# Nanobody design review: a Paenibacillus multi-ubiquitin domain-containing protein

Target sequence: MKPEDQEKDKNVQIFVNARPKTVEKKKLSYREVVELAFGSFDPNPSVVYTVTYSKGINDAKGSLVDGKDVMVHIGMVFHVTKTDKS

Starting nanobody (both chains are numbered sequentially): EVQLVESGGGVVQPGGSLRLSCVASRINLKYLEMAWYRQTPGNQRDWLATIESTGKTTYADSVKGRFTVSRDNAKNTVYLQMNSLRPEDTALYYCRDEDGGYWGQGTLVTVSS

Folding the sequences together gives this model.
Amino acid sequence: MKPEDQEKDKNVQIFVNARPKTVEKKKLSYREVVELAFGSFDPNPSVVYTVTYSKGINDAKGSLVDGKDVMVHIGMVFHVTKTDKS
Amino acid sequence: EVQLVESGGGVVQPGGSLRLSCVASRINLKYLEMAWYRQTPGNQRDWLATIESTGKTTYADSVKGRFTVSRDNAKNTVYLQMNSLRPEDTALYYCRDEDGGYWGQGTLVTVSS
């Protein structure tokens, strides 16, 4: 048995709206974070998701917007709100 | 529309077992915290058990050791295994999406000799 042959994508725990979520150790897109928060993504252009994060790599924090992603870090914290501006 | 549909309720004798199912549509349970509650007439819904998207489970003291919550993400389904049932477990049982706040319609469990 070779260690690298047994390695699969490692999952890490993050927090989305104060709930623990298990994700692969990879970049997460804006839309993926919304799906983690609500289980779906509403494509209606009148719906706006506000995504912020903290405890990223090197204690990074900021906003995540559609079309962007962020590298996941163990213990990273996301806050997601949904606003319908119709 | 998001739907949660419970099933598996019925009549069982004290000491018996039942497995409840909660099937979701239009949301992906894999990412969500899911919970089971029960309600008797005239009372608030009581929390029983939670399963986090990580797989971690927590239980109310009244059911700990007797009830087990689990999930099958491929079937988009959450289960509640209920063992050593007692007459006081008689209730309408609900699953809930704790992230989105959606409830199922409930499934009735009656424990009587």

All structures and binding outcomes here are computed predictions, not measurements.

## The CDR1 and CDR2 side

The first candidate puts aspartate in place of Glu33, which forms a salt bridge with target Arg19, and glutamate in place of Thr54, which rests on target Pro20. Predicted affinity falls. No reliable pose emerges, so the cause is unclear.

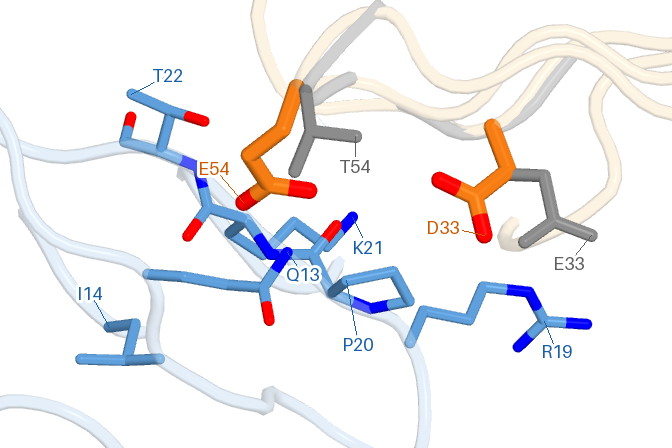
Glu33Asp and Thr54Glu overlaid on the earlier pose near target Arg19 and Pro20, with old side chains gray, new ones orange and target residues blue. In every panel, a dashed line is a polar contact in that particular model; the text counts only contacts that most of the models share.

Aspartate in place of Glu33 comes next with serine in place of Tyr102, a CDR3 residue without steady target contact. Predicted affinity again falls, and the pose is uncertain. A shorter acid may reach Arg19 less easily in this setting.

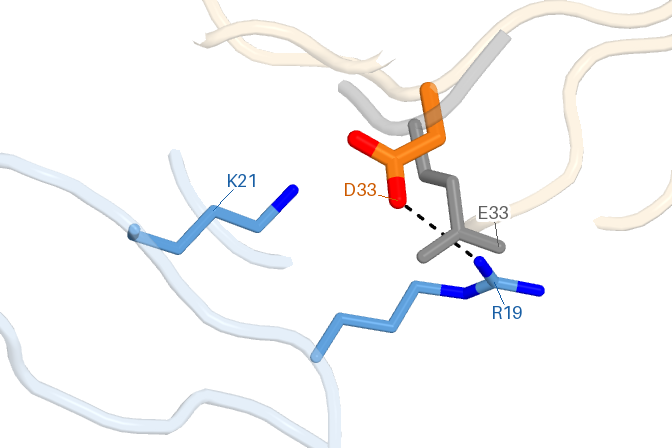
Glu33Asp beside target Arg19 and Lys21.

Methionine goes in place of Leu32, which lies against target Phe38 and Gly39, and arginine in place of Ser53, which hydrogen-bonds to the target's Pro20 backbone. Predicted affinity drops, with no dependable pose. Arginine may sit poorly near the target's positive Arg19 and Lys21.

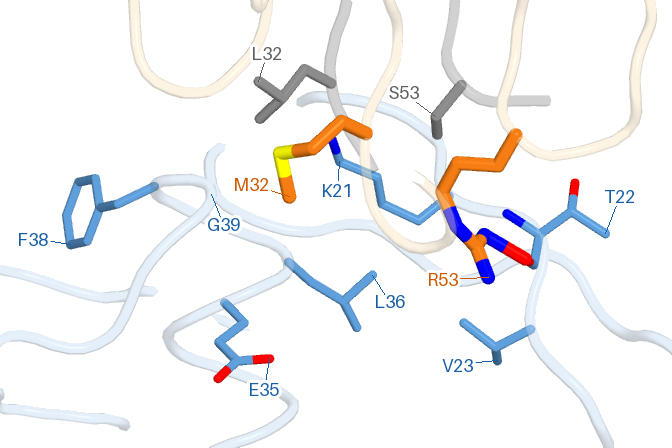
Leu32Met and Ser53Arg with target Lys21, Leu36, Phe38 and Gly39.

Another candidate has asparagine in place of Ile27, which grazes target residues 38 to 40, and leucine in place of Ser53. Predicted affinity falls and the placement is unresolved, though leucine's side chain cannot hydrogen-bond as serine's does.

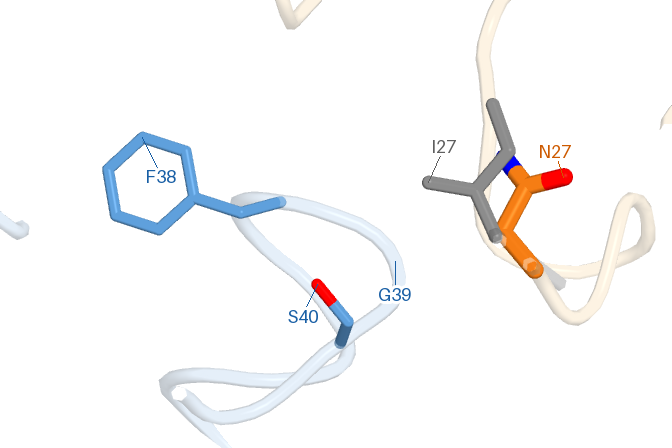
Ile27Asn overlaid on the earlier pose near target Phe38, Gly39 and Ser40.

Tyr31 packs against target Leu36 and bonds through its backbone to target Lys21, while Glu52 leans on target Pro20. With arginine in place of Tyr31 and leucine in place of Glu52, predicted affinity declines. No trustworthy pose explains why, and the starting nanobody remains the best design so far.

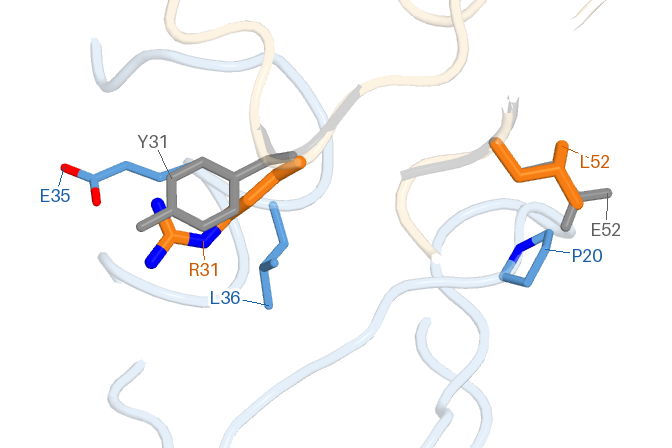
Tyr31Arg and Glu52Leu overlaid on the earlier pose near target Pro20, Glu35 and Leu36.

## CDR3 and its neighbors around target Arg19 and Phe38

Methionine goes in place of Glu98, whose backbone bonds to target Arg19, and asparagine in place of Gly100, which has no steady contact. Predicted affinity rises sharply, making this the best design so far. Met98 keeps the backbone bond, while Asn100 packs against target Phe38 and hydrogen-bonds to its backbone. An amide suits an exposed backbone group and plausibly supplies the gain, although neither mutation is tested alone.

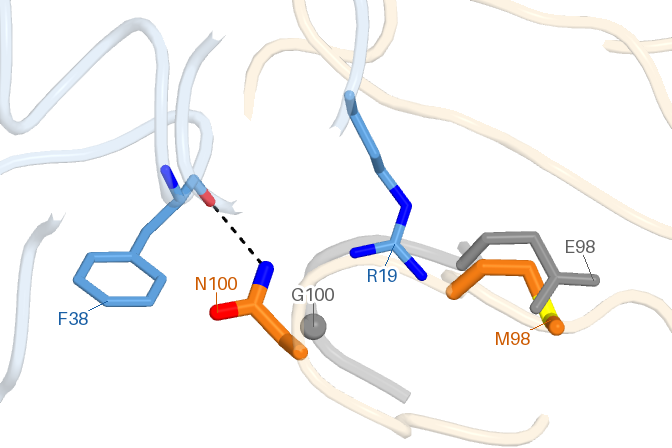
Glu98Met and Gly100Asn with target Arg19 and Phe38.

The next candidate has leucine in place of Ile27, still only brushing the target, and histidine in place of Tyr31, which now also lies against target Glu35. Predicted affinity falls steeply, without a reliable pose. A smaller, more polar ring may cover the target's helix less well.

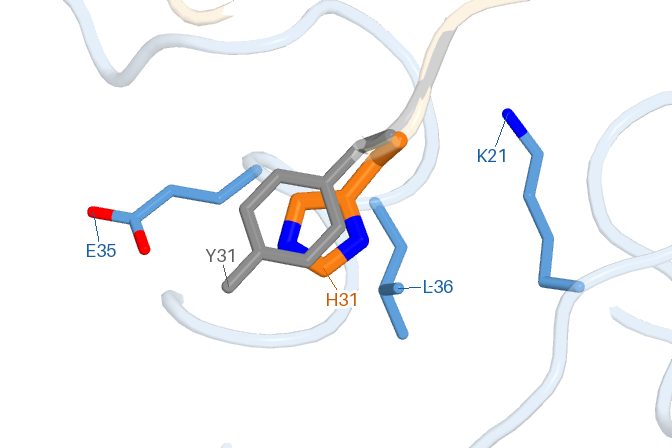
Tyr31His overlaid on the earlier pose near target Lys21, Glu35 and Leu36.

Tyrosine in place of Met98 accompanies asparagine in place of Asp99, which forms salt bridges with target Arg19 and Lys21. The result is a large fall in predicted affinity. Tyr98 rests on Arg19 without the backbone bond, Asn99 exchanges both bridges for a bond to the target's Ala37 backbone, and Tyr31 reaches target Gly39. The new contacts apparently do not repay the losses.

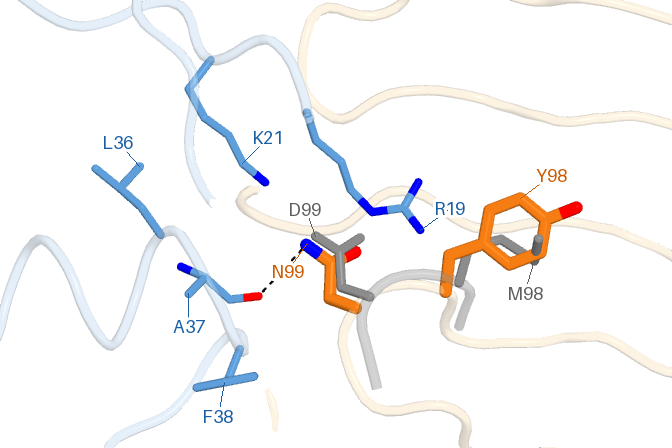
Met98Tyr and Asp99Asn with target Arg19, Lys21 and Ala37.

With tyrosine in place of Arg26, which skims target Ser40, and serine in place of the bridging Asp99, predicted affinity falls a long way. Tyr26 stays peripheral, and Ser99 hardly reaches the target. Losing the salt bridges with nothing in exchange is the likely cost.

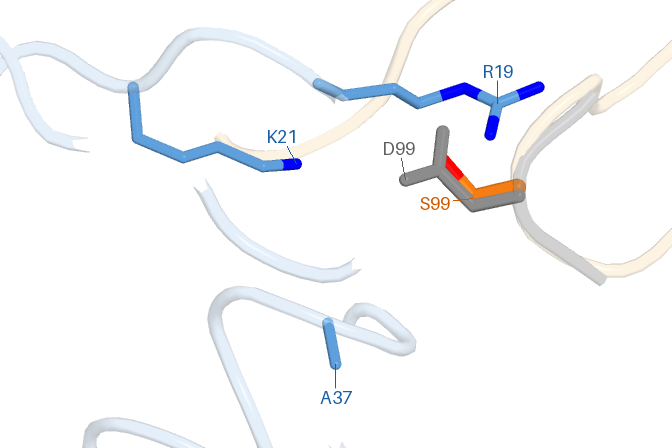
Asp99Ser near target Arg19, Lys21 and Ala37.

Isoleucine in place of Asp99 and leucine in place of Asn100 alter the partners of target Arg19, Lys21 and Phe38. Predicted affinity drops heavily, and no convincing pose remains. Hydrocarbon side chains cannot reproduce those polar bonds.

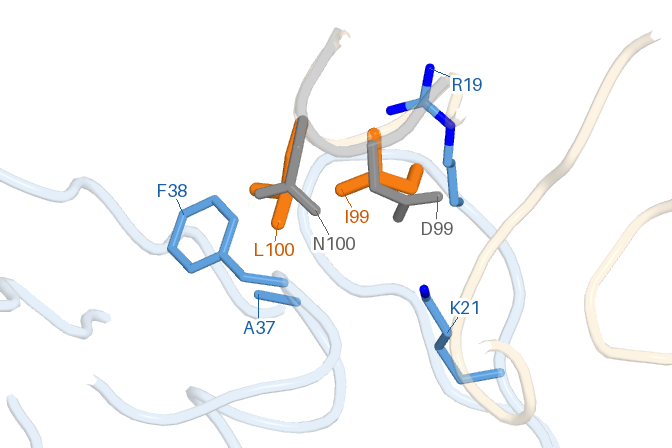
Asp99Ile and Asn100Leu overlaid on the earlier pose near target Arg19, Lys21 and Phe38.

Two mutations return in a new pairing: glutamate in place of Thr54, beside target Pro20, and asparagine in place of the bridging Asp99. Predicted affinity rises, and both are carried forward. Glu54 packs along target Lys21 and Thr22 and bonds to Thr22's backbone and side chain. Asn99 rests on target Arg19 and bonds to the target's Ala37 backbone. At target Gly39, Tyr31 gains a contact and Leu32 loses one, while Ser53 gives up its Pro20 bond.

Glutamate's longer reach probably helps offset the lost salt bridges. Each mutation fared poorly in an earlier pairing, so context seems to matter.

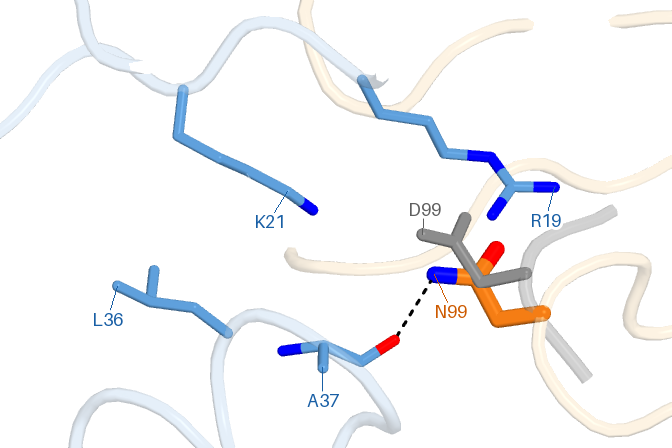
Asp99Asn with target Arg19, Lys21 and Ala37.

The following candidate repeats aspartate in place of Glu33, still bridged to target Arg19, and serine in place of Tyr102, which now hydrogen-bonds to target Lys82. This time predicted affinity rises, giving a new best design so far. Asp33 keeps the bridge, Ser102 has no steady contact, and Asn99 gains a hydrogen bond to Arg19. Since this same pair set back the starting nanobody, its benefit appears to depend on the intervening mutations, perhaps through a better fit around Arg19.

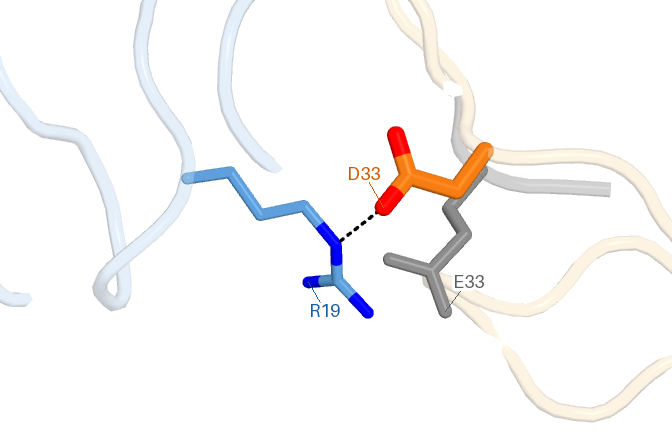
Glu33Asp with target Arg19.

## The target's helix and strand

Histidine goes in place of Ile27, now against target Gly39, and lysine in place of Tyr31, which covers target Glu35, Leu36 and Gly39. Predicted affinity falls sharply and the pose becomes uncertain. A flexible, charged chain is probably a poor substitute for that broad ring.

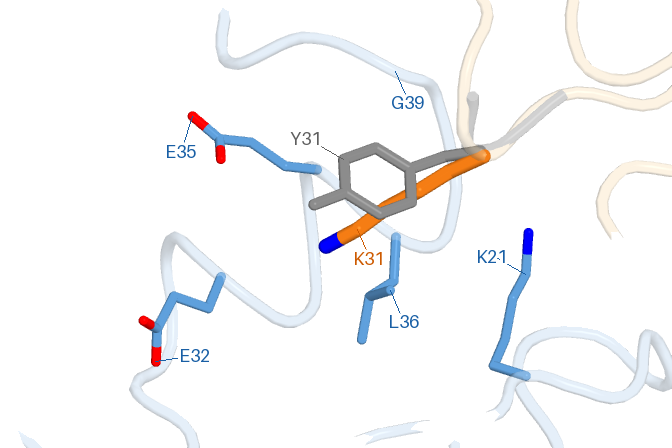
Tyr31Lys overlaid on the earlier pose near target Glu35, Leu36 and Gly39.

Leucine in place of Tyr31 comes with glutamine in place of Ser53, by now only brushing target Pro20 and Lys21. Predicted affinity falls. Leu31 retains tyrosine's contacts except target Glu35. Gln53 bonds to Lys21 and the Pro20 backbone, and Asn28 and Asp33 add packing, but Glu54 loses its Lys21 contact and both bonds to target Thr22. Positions 53 and 54 may compete for the same stretch of strand.

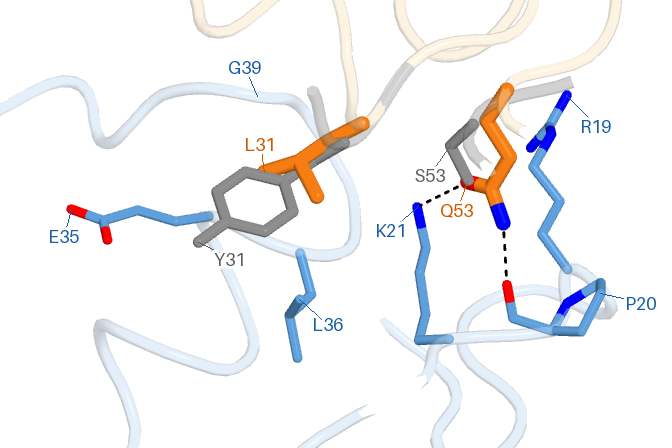
Tyr31Leu and Ser53Gln with target Pro20, Lys21, Glu35 and Leu36.

Threonine in place of Glu54, the partner of target Thr22, is paired with tyrosine in place of Met98, whose backbone holds target Arg19. Predicted affinity drops steeply. Thr54 only grazes target Pro20 and Tyr98 only grazes Arg19, while Asn99 loses its Arg19 bond and Tyr31 its contact with target Glu35. Threonine seems too short, and tyrosine at 98 again coincides with a lost backbone bond.

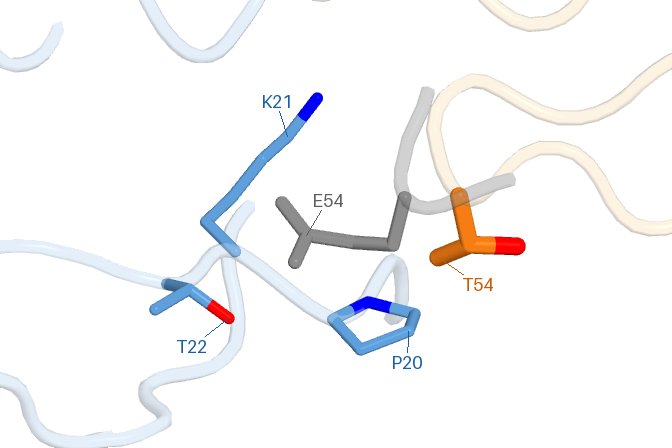
Glu54Thr near target Pro20, Lys21 and Thr22.

With methionine in place of Tyr31 and tyrosine in place of Glu54, the contacts to both helix and strand are in play. Predicted affinity falls by a wide margin. Met31, like leucine, misses target Glu35, and Tyr54 touches only target Pro20. Asn28 adds packing on target Gly39, but the missing Thr22 bonds likely matter more.

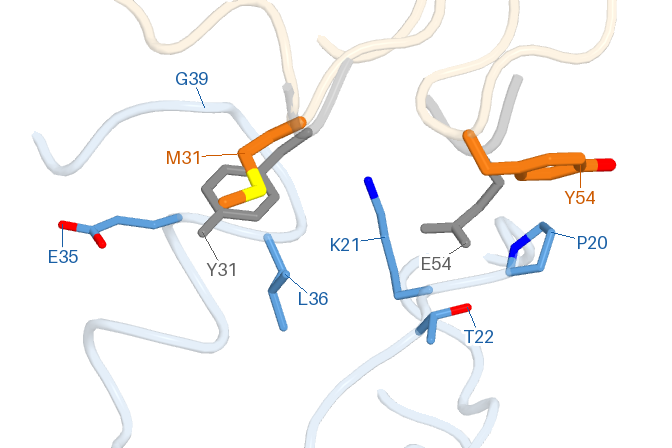
Tyr31Met and Glu54Tyr with target Pro20, Thr22, Glu35 and Leu36.

## Around target Ala37 to Gly39

Leucine goes in place of both Asn99 and Asn100, which bond to target Arg19 and the backbones of target Ala37 and Phe38. Predicted affinity falls heavily, with no settled pose. Leucine is close to asparagine in size, which suggests that polarity is what counts here.

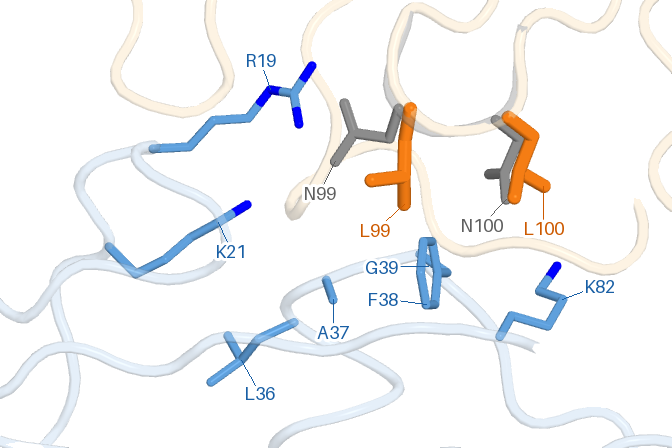
Asn99Leu and Asn100Leu overlaid on the earlier pose near target Arg19, Ala37 and Phe38.

Histidine in place of Asn28, whose backbone pairs with that of target Gly39, joins asparagine in place of the helix-covering Tyr31. A large drop in predicted affinity follows. The pose is unreliable, but losing the ring is again a plausible cause.

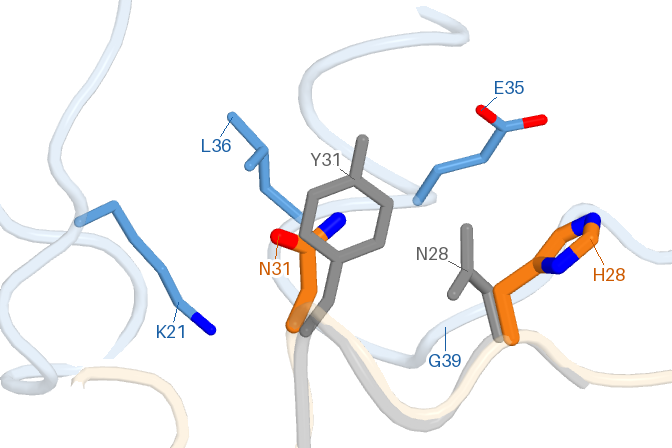
Asn28His and Tyr31Asn overlaid on the earlier pose near target Leu36 and Gly39.

Tyrosine goes in place of Ile27, against target Gly39, and glutamine in place of Asn100, on target Phe38. Predicted affinity falls sharply. Tyr27 only skims the surface, while Gln100 keeps the Phe38 contacts and adds a bond to target Lys82. These contacts do not explain so large a loss.

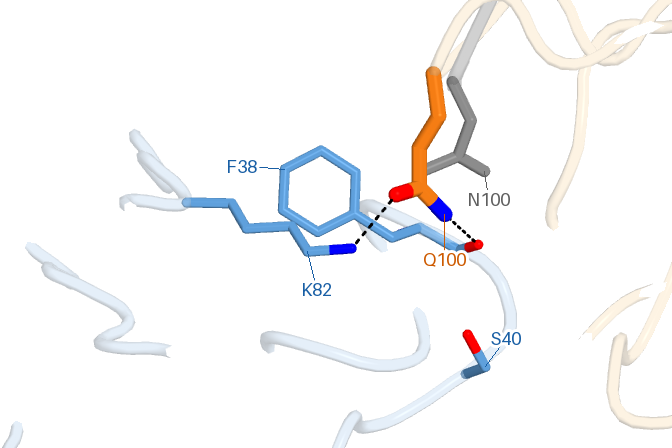
Asn100Gln with target Phe38, Ser40 and Lys82.

## What this target wants from a binder

The best design overall carries Asp33, Glu54, Met98, Asn99, Asn100 and Ser102. Its interface is modelled with confidence, and its predicted affinity is far above that of the starting nanobody.

Final sequence: EVQLVESGGGVVQPGGSLRLSCVASRINLKYLDMAWYRQTPGNQRDWLATIESEGKTTYADSVKGRFTVSRDNAKNTVYLQMNSLRPEDTALYYCRDMNNGSWGQGTLVTVSS

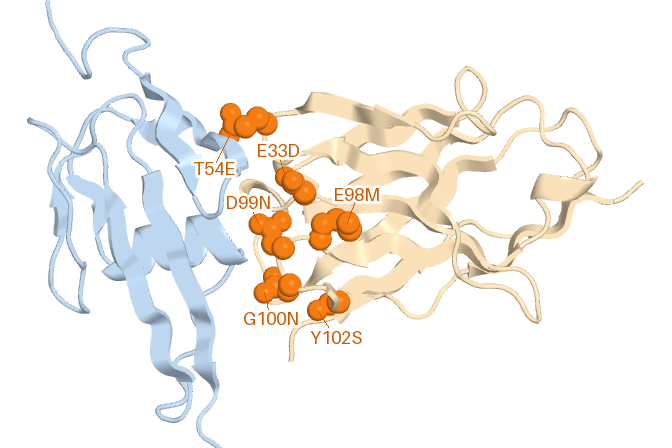
The final complex, with the target pale blue, the binder pale orange and the mutated side chains as orange spheres.

The predictions favor polar partners for the target's exposed backbone and for its Arg19. In CDR3, that means asparagine at 99 for Arg19 and Ala37, asparagine at 100 for Phe38, and a residue such as methionine at 98 that preserves the backbone bond to Arg19. An acid at binder position 33 bridges to Arg19, with aspartate and Ser102 preferred only once the other mutations are present. Glutamate at 54 has the length and polarity to reach target Thr22.

In CDR1, they favor keeping Tyr31 across target Glu35, Leu36 and Gly39, with Ile27, Asn28 and Leu32 around target Phe38 and Gly39. They disfavor hydrophobic residues at 99 and 100, tyrosine at 98, larger residues at 53, and every tested replacement of Tyr31 or Ile27. Because all mutations come in pairs, these single-position preferences remain inferences.